User: What surface does this 80-residue minibinder cover on its target, a lipocalin-like domain-containing protein from Moraxella?

Target: MPKLFIASIISLMATMTYANTDFNKDDLVGVWQCDLLIEQVDGNVTKSQNMHHFFADGRSVGYGETRQIYQGVDIQSVFMSTQDNWDFDGKHLTVNVGNINHVMIYNAISKQREYEKESEMQALFIEMFRENSPIIQAVTVIDRDSFSYELGAINYGEIKQKTAHCKRLGG

Starting binder: MGFVEELVIILEGSPGATKRKAAKALLKLLIIMGEEEDMEELEEIKKKYEETPDEEMDKILEELRKFTKKMLERKKKDKQ

Modelled complex:
Amino acid sequence: MPKLFIASIISLMATMTYANTDFNKDDLVGVWQCDLLIEQVDGNVTKSQNMHHFFADGRSVGYGETRQIYQGVDIQSVFMSTQDNWDFDGKHLTVNVGNINHVMIYNAISKQREYEKESEMQALFIEMFRENSPIIQAVTVIDRDSFSYELGAINYGEIKQKTAHCKRLGG
Amino acid sequence: MGFVEELVIILEGSPGATKRKAAKALLKLLIIMGEEEDMEELEEIKKKYEETPDEEMDKILEELRKFTKKMLERKKKDKQ
């Protein structure tokens, strides 16, 4: 059903077409849910759902789950929380090394937590963040309350699809 | 932040990222997630990684991909 701008046929309507063309750092401040999907042609699928709090002072916190699914079978889930610094220049979101506060690994096959691997996994991600900061991602604004960002890929098999979309939460 | 795809993003999107760094991170990840029966093959790949020059790292990445597929197939089979 089309939205009838009954508004009318008046040429003044043309001045209303540009409500959301600017997107600044202040527009990212707030709480966002980001959903990530990487699917390879052989059925290796990574899905994540992350909550991000971007603060006006340049701090950010994150919490989320990443699922590894292979040919329709849940293999494992990793839960992780982070603290970072962020900046946005209108096109690129820059994230600098932060802390990784907690890593939990759930084995979906055995349905048990893999405590013995959690500290090593945390150490690996701390090392990777420290060695590879800053993380710079190109942002594509969809509207005031949603954006997508580009994902890089190591040539780790043939990619069927990959998406990363974020929506503002709350009002 | 999701860790598997974030690991890929960090290695691909960061200034200075290299294929050697990607191979190193993937190898470490697989050692953490692998089972005892995997350790001999992972050690063999690690030795090849150490001997392989940077411009040939795609060979190591391909061996890691093949290993990952075998591991995932085994894990899927174990659920059944």

Reply: It covers a largely hydrophobic surface formed by the target's strands, a helix carrying M121, L124 and M128, and loops including the stretch from L151 to G157. All structures and effects here are predictions from a model, with no experimental test behind them. Each design is built on and compared with the best so far, called the reference.

User: Binder loop residue A17 has no steady target contact. Is predicted binding up, down or flat after A17F?

Reply: Up. The phenylalanine rests against target N132 and I154, probably bridging a gap that alanine is too short to span. This design becomes the reference.

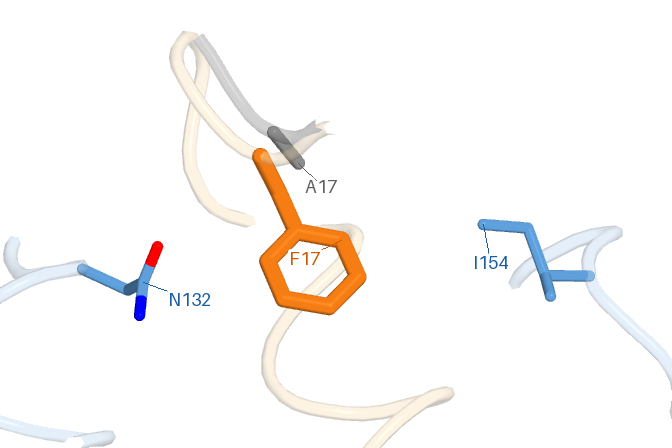
A17F beside target N132 and I154, with the old side chain gray, the new one orange and target residues blue. Dashes in these pictures mark polar contacts in a single prediction; only those that persist from model to model count as bonds in the text.

User: I9, in the binder's first helix, touches target I38 and L151. Does I9L make binding less effective?

Reply: No, it is predicted to be equally effective. Leucine keeps I38 and trades L151 for G152, where it forms a backbone hydrogen bond. The exchange seems even, and the reference stays.

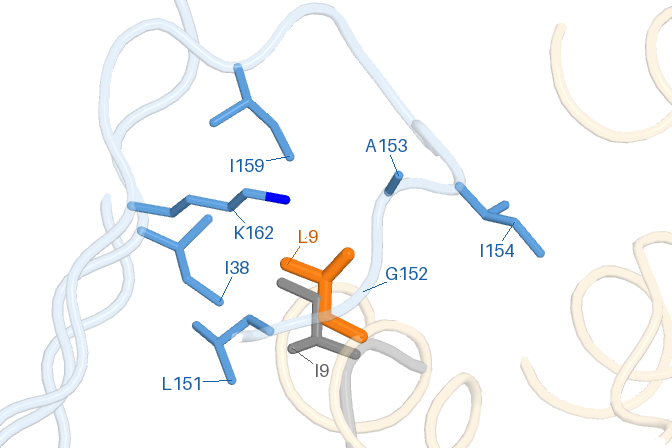
I9L near target I38, L151 and G152.

User: Binder E12 lies along target G152, A153 and I154, hydrogen-bonding to the backbone of A153 and I154. Does E12N retain, exceed or fall short of the reference's binding?

Reply: It retains it in the model. Asparagine loses A153 but keeps G152 and the bond to I154, suggesting that this loop needs no negative charge opposite it. E12 stays.

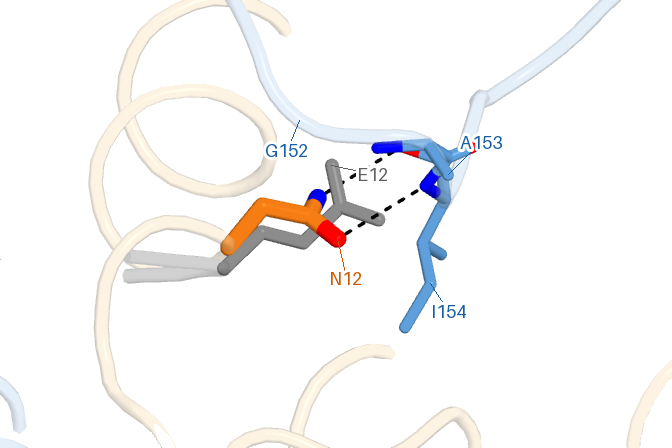
E12N beside target G152, A153 and I154.

User: Binder L11 sits against target M128, F129 and N132. Is binding lost with L11I?

Reply: No, predicted binding is preserved. Isoleucine gives up F129, while binder L7 picks up target M128, which may compensate. Leucine is kept.

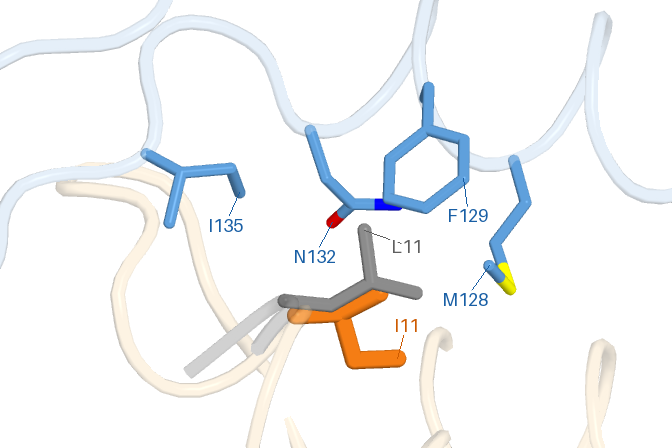
L11I among target M128, F129, N132 and I135.

User: D78, in the binder's fourth helix, only grazes target I109. Is the D78Y design a stronger binder than the reference?

Reply: No, it is computed to be equivalent and is not adopted. Tyrosine also just brushes I109, so the position is probably too peripheral for a ring to help.

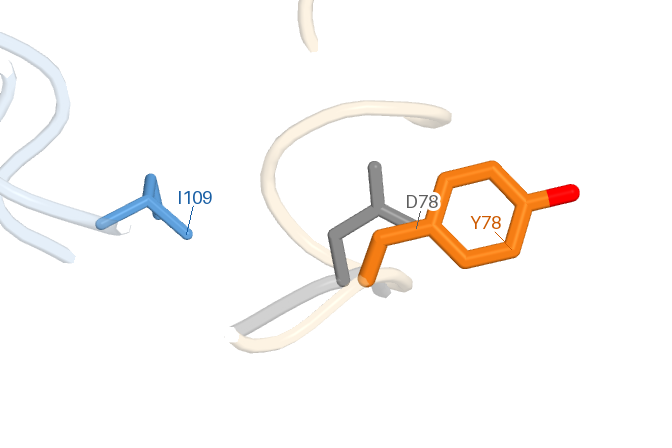
D78Y near target I109.

User: With binder I9 against target I38 and L151, and binder D78 skimming target I109, does combining I9L and D78R give tighter binding?

Reply: No, it is modelled as just as tight. Leucine again swaps L151 for G152, and arginine hardly reaches I109. Neither seems to add much buried surface, and neither is carried forward.

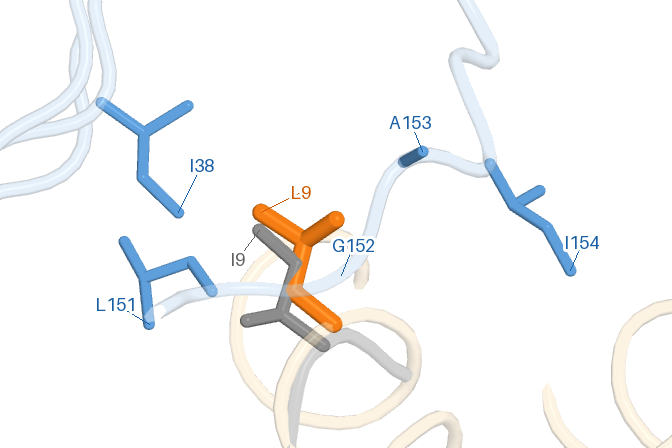
I9L beside target I38, L151 and G152.

User: What about D78R alone, at that glancing contact with target I109: up, down or flat?

Reply: Flat, by prediction. Arginine remains at the fringe of I109. Acidic, aromatic and basic side chains fare alike, probably because none engages the target well, and D78 stays.

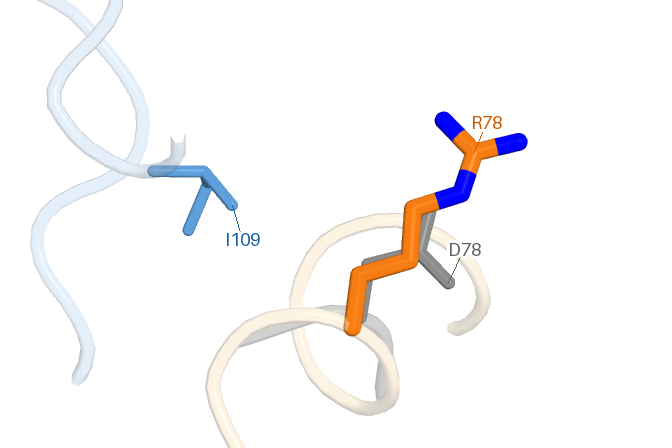
D78R near target I109.

User: Binder F3 touches target T66, V78, M121 and F125, while L29, in the binder's second helix, touches target M121 and L124. Do F3I and L29F together render the binder less effective?

Reply: No, it is predicted to bind more effectively, and both enter the reference. I3 keeps T66, V78 and F125 but leaves M121, while F29 touches only M121. Nearby, binder L7 gains target M128, binder L11 gains target I135, and binder I9 forms a backbone hydrogen bond with target G152, although binder I10 and G13 lose contacts. Moving the ring between helices may let the binder settle better, but neither substitution can be credited alone.

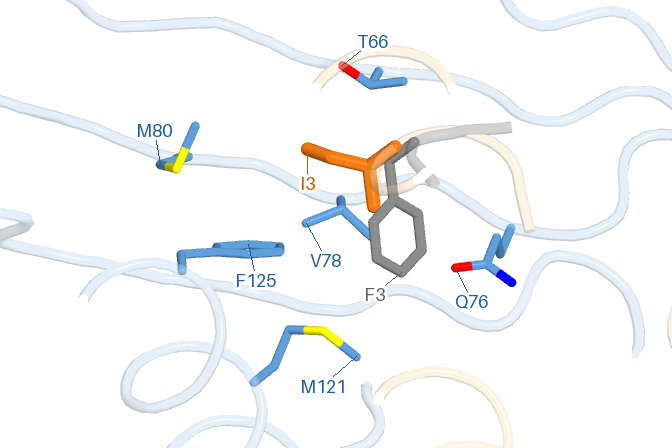
F3I among target T66, V78, M121 and F125.

User: Binder K24 forms salt bridges with target E127 and E131. Does K24R retain, exceed or fall short of the reference's binding?

Reply: It is expected to retain it. Arginine makes the same bridges, so either positive side chain appears to suit this acidic patch. Lysine remains.

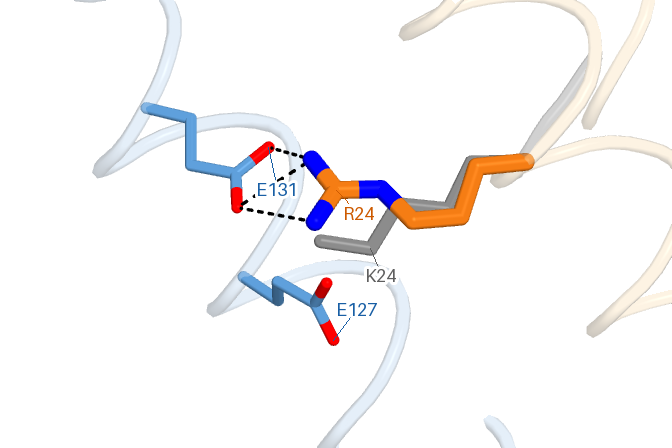
K24R facing target E127 and E131.

User: A25, in the binder's second helix, touches target M128. Is binding lost with A25Y?

Reply: No, the model predicts a gain. Tyrosine lies across target L124, E127 and M128 and hydrogen-bonds to E131 and N132. The likely benefit is a ring that covers more of the target helix, tipped by a hydroxyl that reaches polar partners. This design becomes the reference.

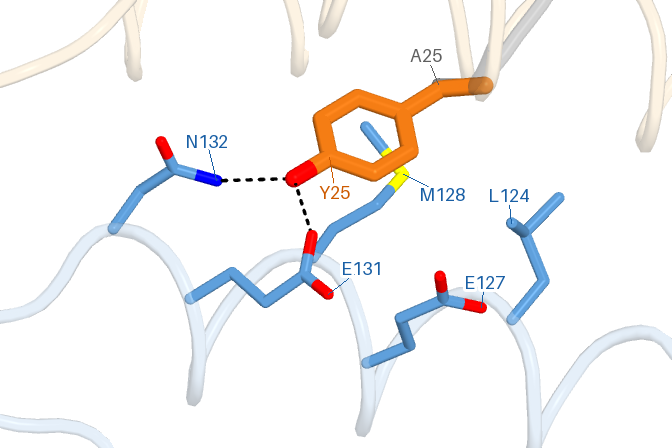
A25Y beside target L124, E127, M128, E131 and N132.

User: Binder E6 touches target L36 and hydrogen-bonds to S48 and T66. Is the E6K design a stronger binder?

Reply: No, the prediction is equivalent. Lysine keeps those partners and adds a bond to target N50, while some contacts elsewhere disappear. These neutral polar strand residues can donate or accept hydrogen bonds, which may explain why either charge fits. E6 stays.

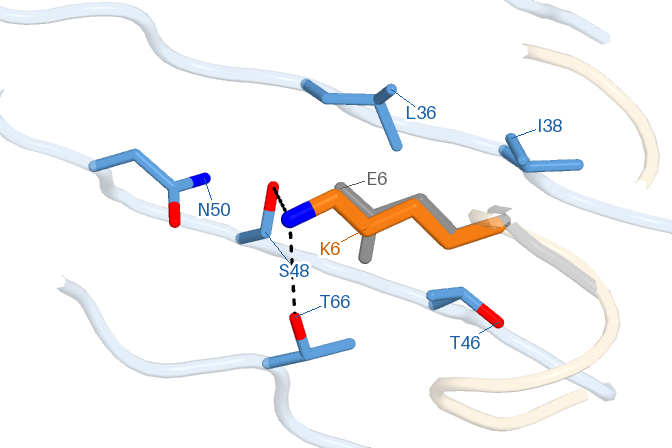
E6K near target L36, S48, N50 and T66.

User: Binder F29 rests on target M121. Does the F29R design bind more tightly than the reference?

Reply: No, just as tightly in the model. Arginine also meets M121, presumably through its hydrocarbon stem, so an aromatic ring seems unnecessary here. The reference keeps F29.

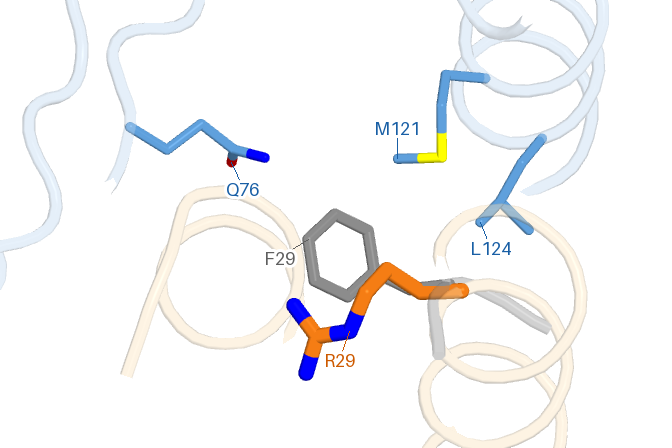
F29R near target Q76, M121 and L124.

User: Binder E5 hydrogen-bonds to target Q40, T46 and Y156, and both it and binder L26 lean on Y156. Is predicted binding up, down or flat after E5Y with L26I?

Reply: Flat. Y5 contacts target I38, N155, Y156 and I159 and bonds to the backbone of I154 and Y156, while I26 keeps Y156. The new loop contacts may merely offset the lost strand hydrogen bonds, though the substitutions' separate effects are unknown. Neither is kept.

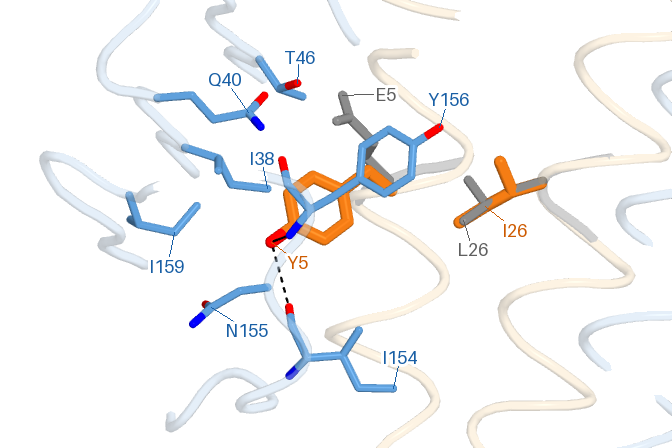
E5Y and L26I with target I38, Q40, T46, I154 and Y156.

User: Binder I9 now touches target I38, L151 and G152, with a backbone hydrogen bond to G152. Does I9Y make binding less effective?

Reply: No, it is computed to be equally effective. Tyrosine loses L151, reaches target I154 and K162, and bonds to the I154 backbone. The contacts do not explain why this brings no gain. I9 stays.

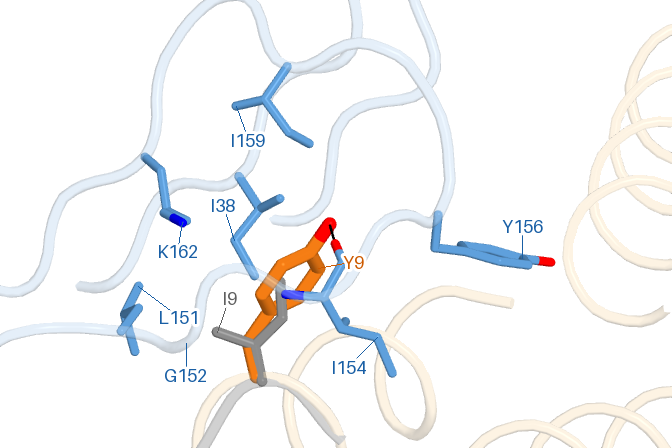
I9Y among target I38, L151, G152, I154 and K162.

User: Binder L26 leans on target Y156. Does L26V retain, exceed or fall short of the reference's binding?

Reply: It retains the predicted binding. Valine still reaches Y156, so a smaller hydrophobic side chain apparently suffices. The reference is unchanged.

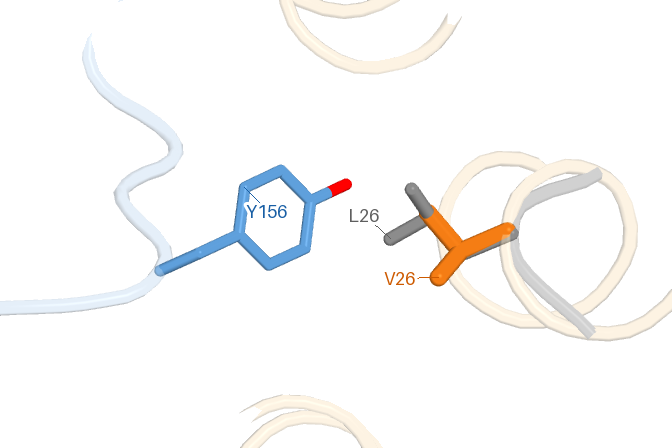
L26V beside target Y156.

User: Binder K28 touches target L124 and forms a salt bridge with E127. Is binding lost with K28N?

Reply: No, it is preserved in the model. Asparagine keeps L124 and loses the bridge, perhaps at little cost because binder K24 still pairs with target E127. K28 is kept.

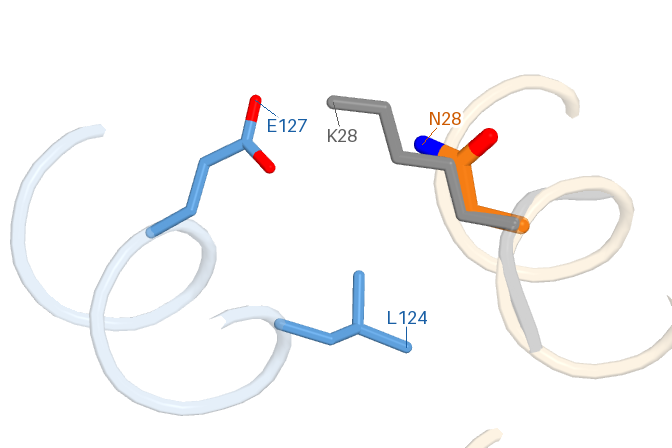
K28N near target L124 and E127.

User: Which design is best overall?

Reply: The one carrying F3I, A17F, A25Y and L29F. It is predicted to bind far better than the start, with a confidently modelled interface.

Its sequence: MGIVEELVIILEGSPGFTKRKAAKYLLKFLIIMGEEEDMEELEEIKKKYEETPDEEMDKILEELRKFTKKMLERKKKDKQ

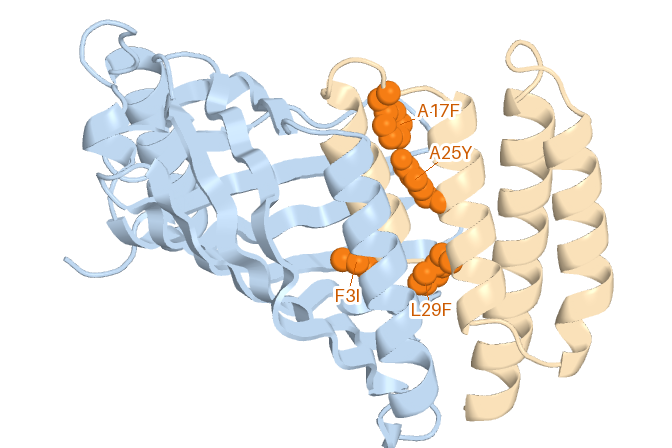
The final complex, with the target pale blue, the binder pale orange and side chains that differ from the start as orange spheres.

User: What does this target want from a binder?

Reply: The predictions favor large side chains where small ones leave target surface uncovered: phenylalanine at binder position 17, against target N132 and I154, and tyrosine at 25, combining hydrophobic contact with hydrogen bonds along the target helix. They also favor I3 with F29 as a pair, though arginine serves equally at 29.

Around these, hydrophobic binder residues L7, L11, I32 and M33 cover the target helix, and binder L26 meets target Y156. Binder I9 and E12 hold the backbone of the target's G152 to I154 loop, binder E5 and E6 hydrogen-bond to the strands, and a positive side chain at 24 faces target E127 and E131. The binder's fourth helix adds L72 and K76 against target Y70.

No design here is predicted to bind worse than its reference, so no side chain is ruled out. What to avoid is expecting gains from similar replacements at 9, 11, 24 or 26, from changes at peripheral position 78, or from extra contacts alone, since the added bulk of tyrosine at 9 brings no predicted benefit.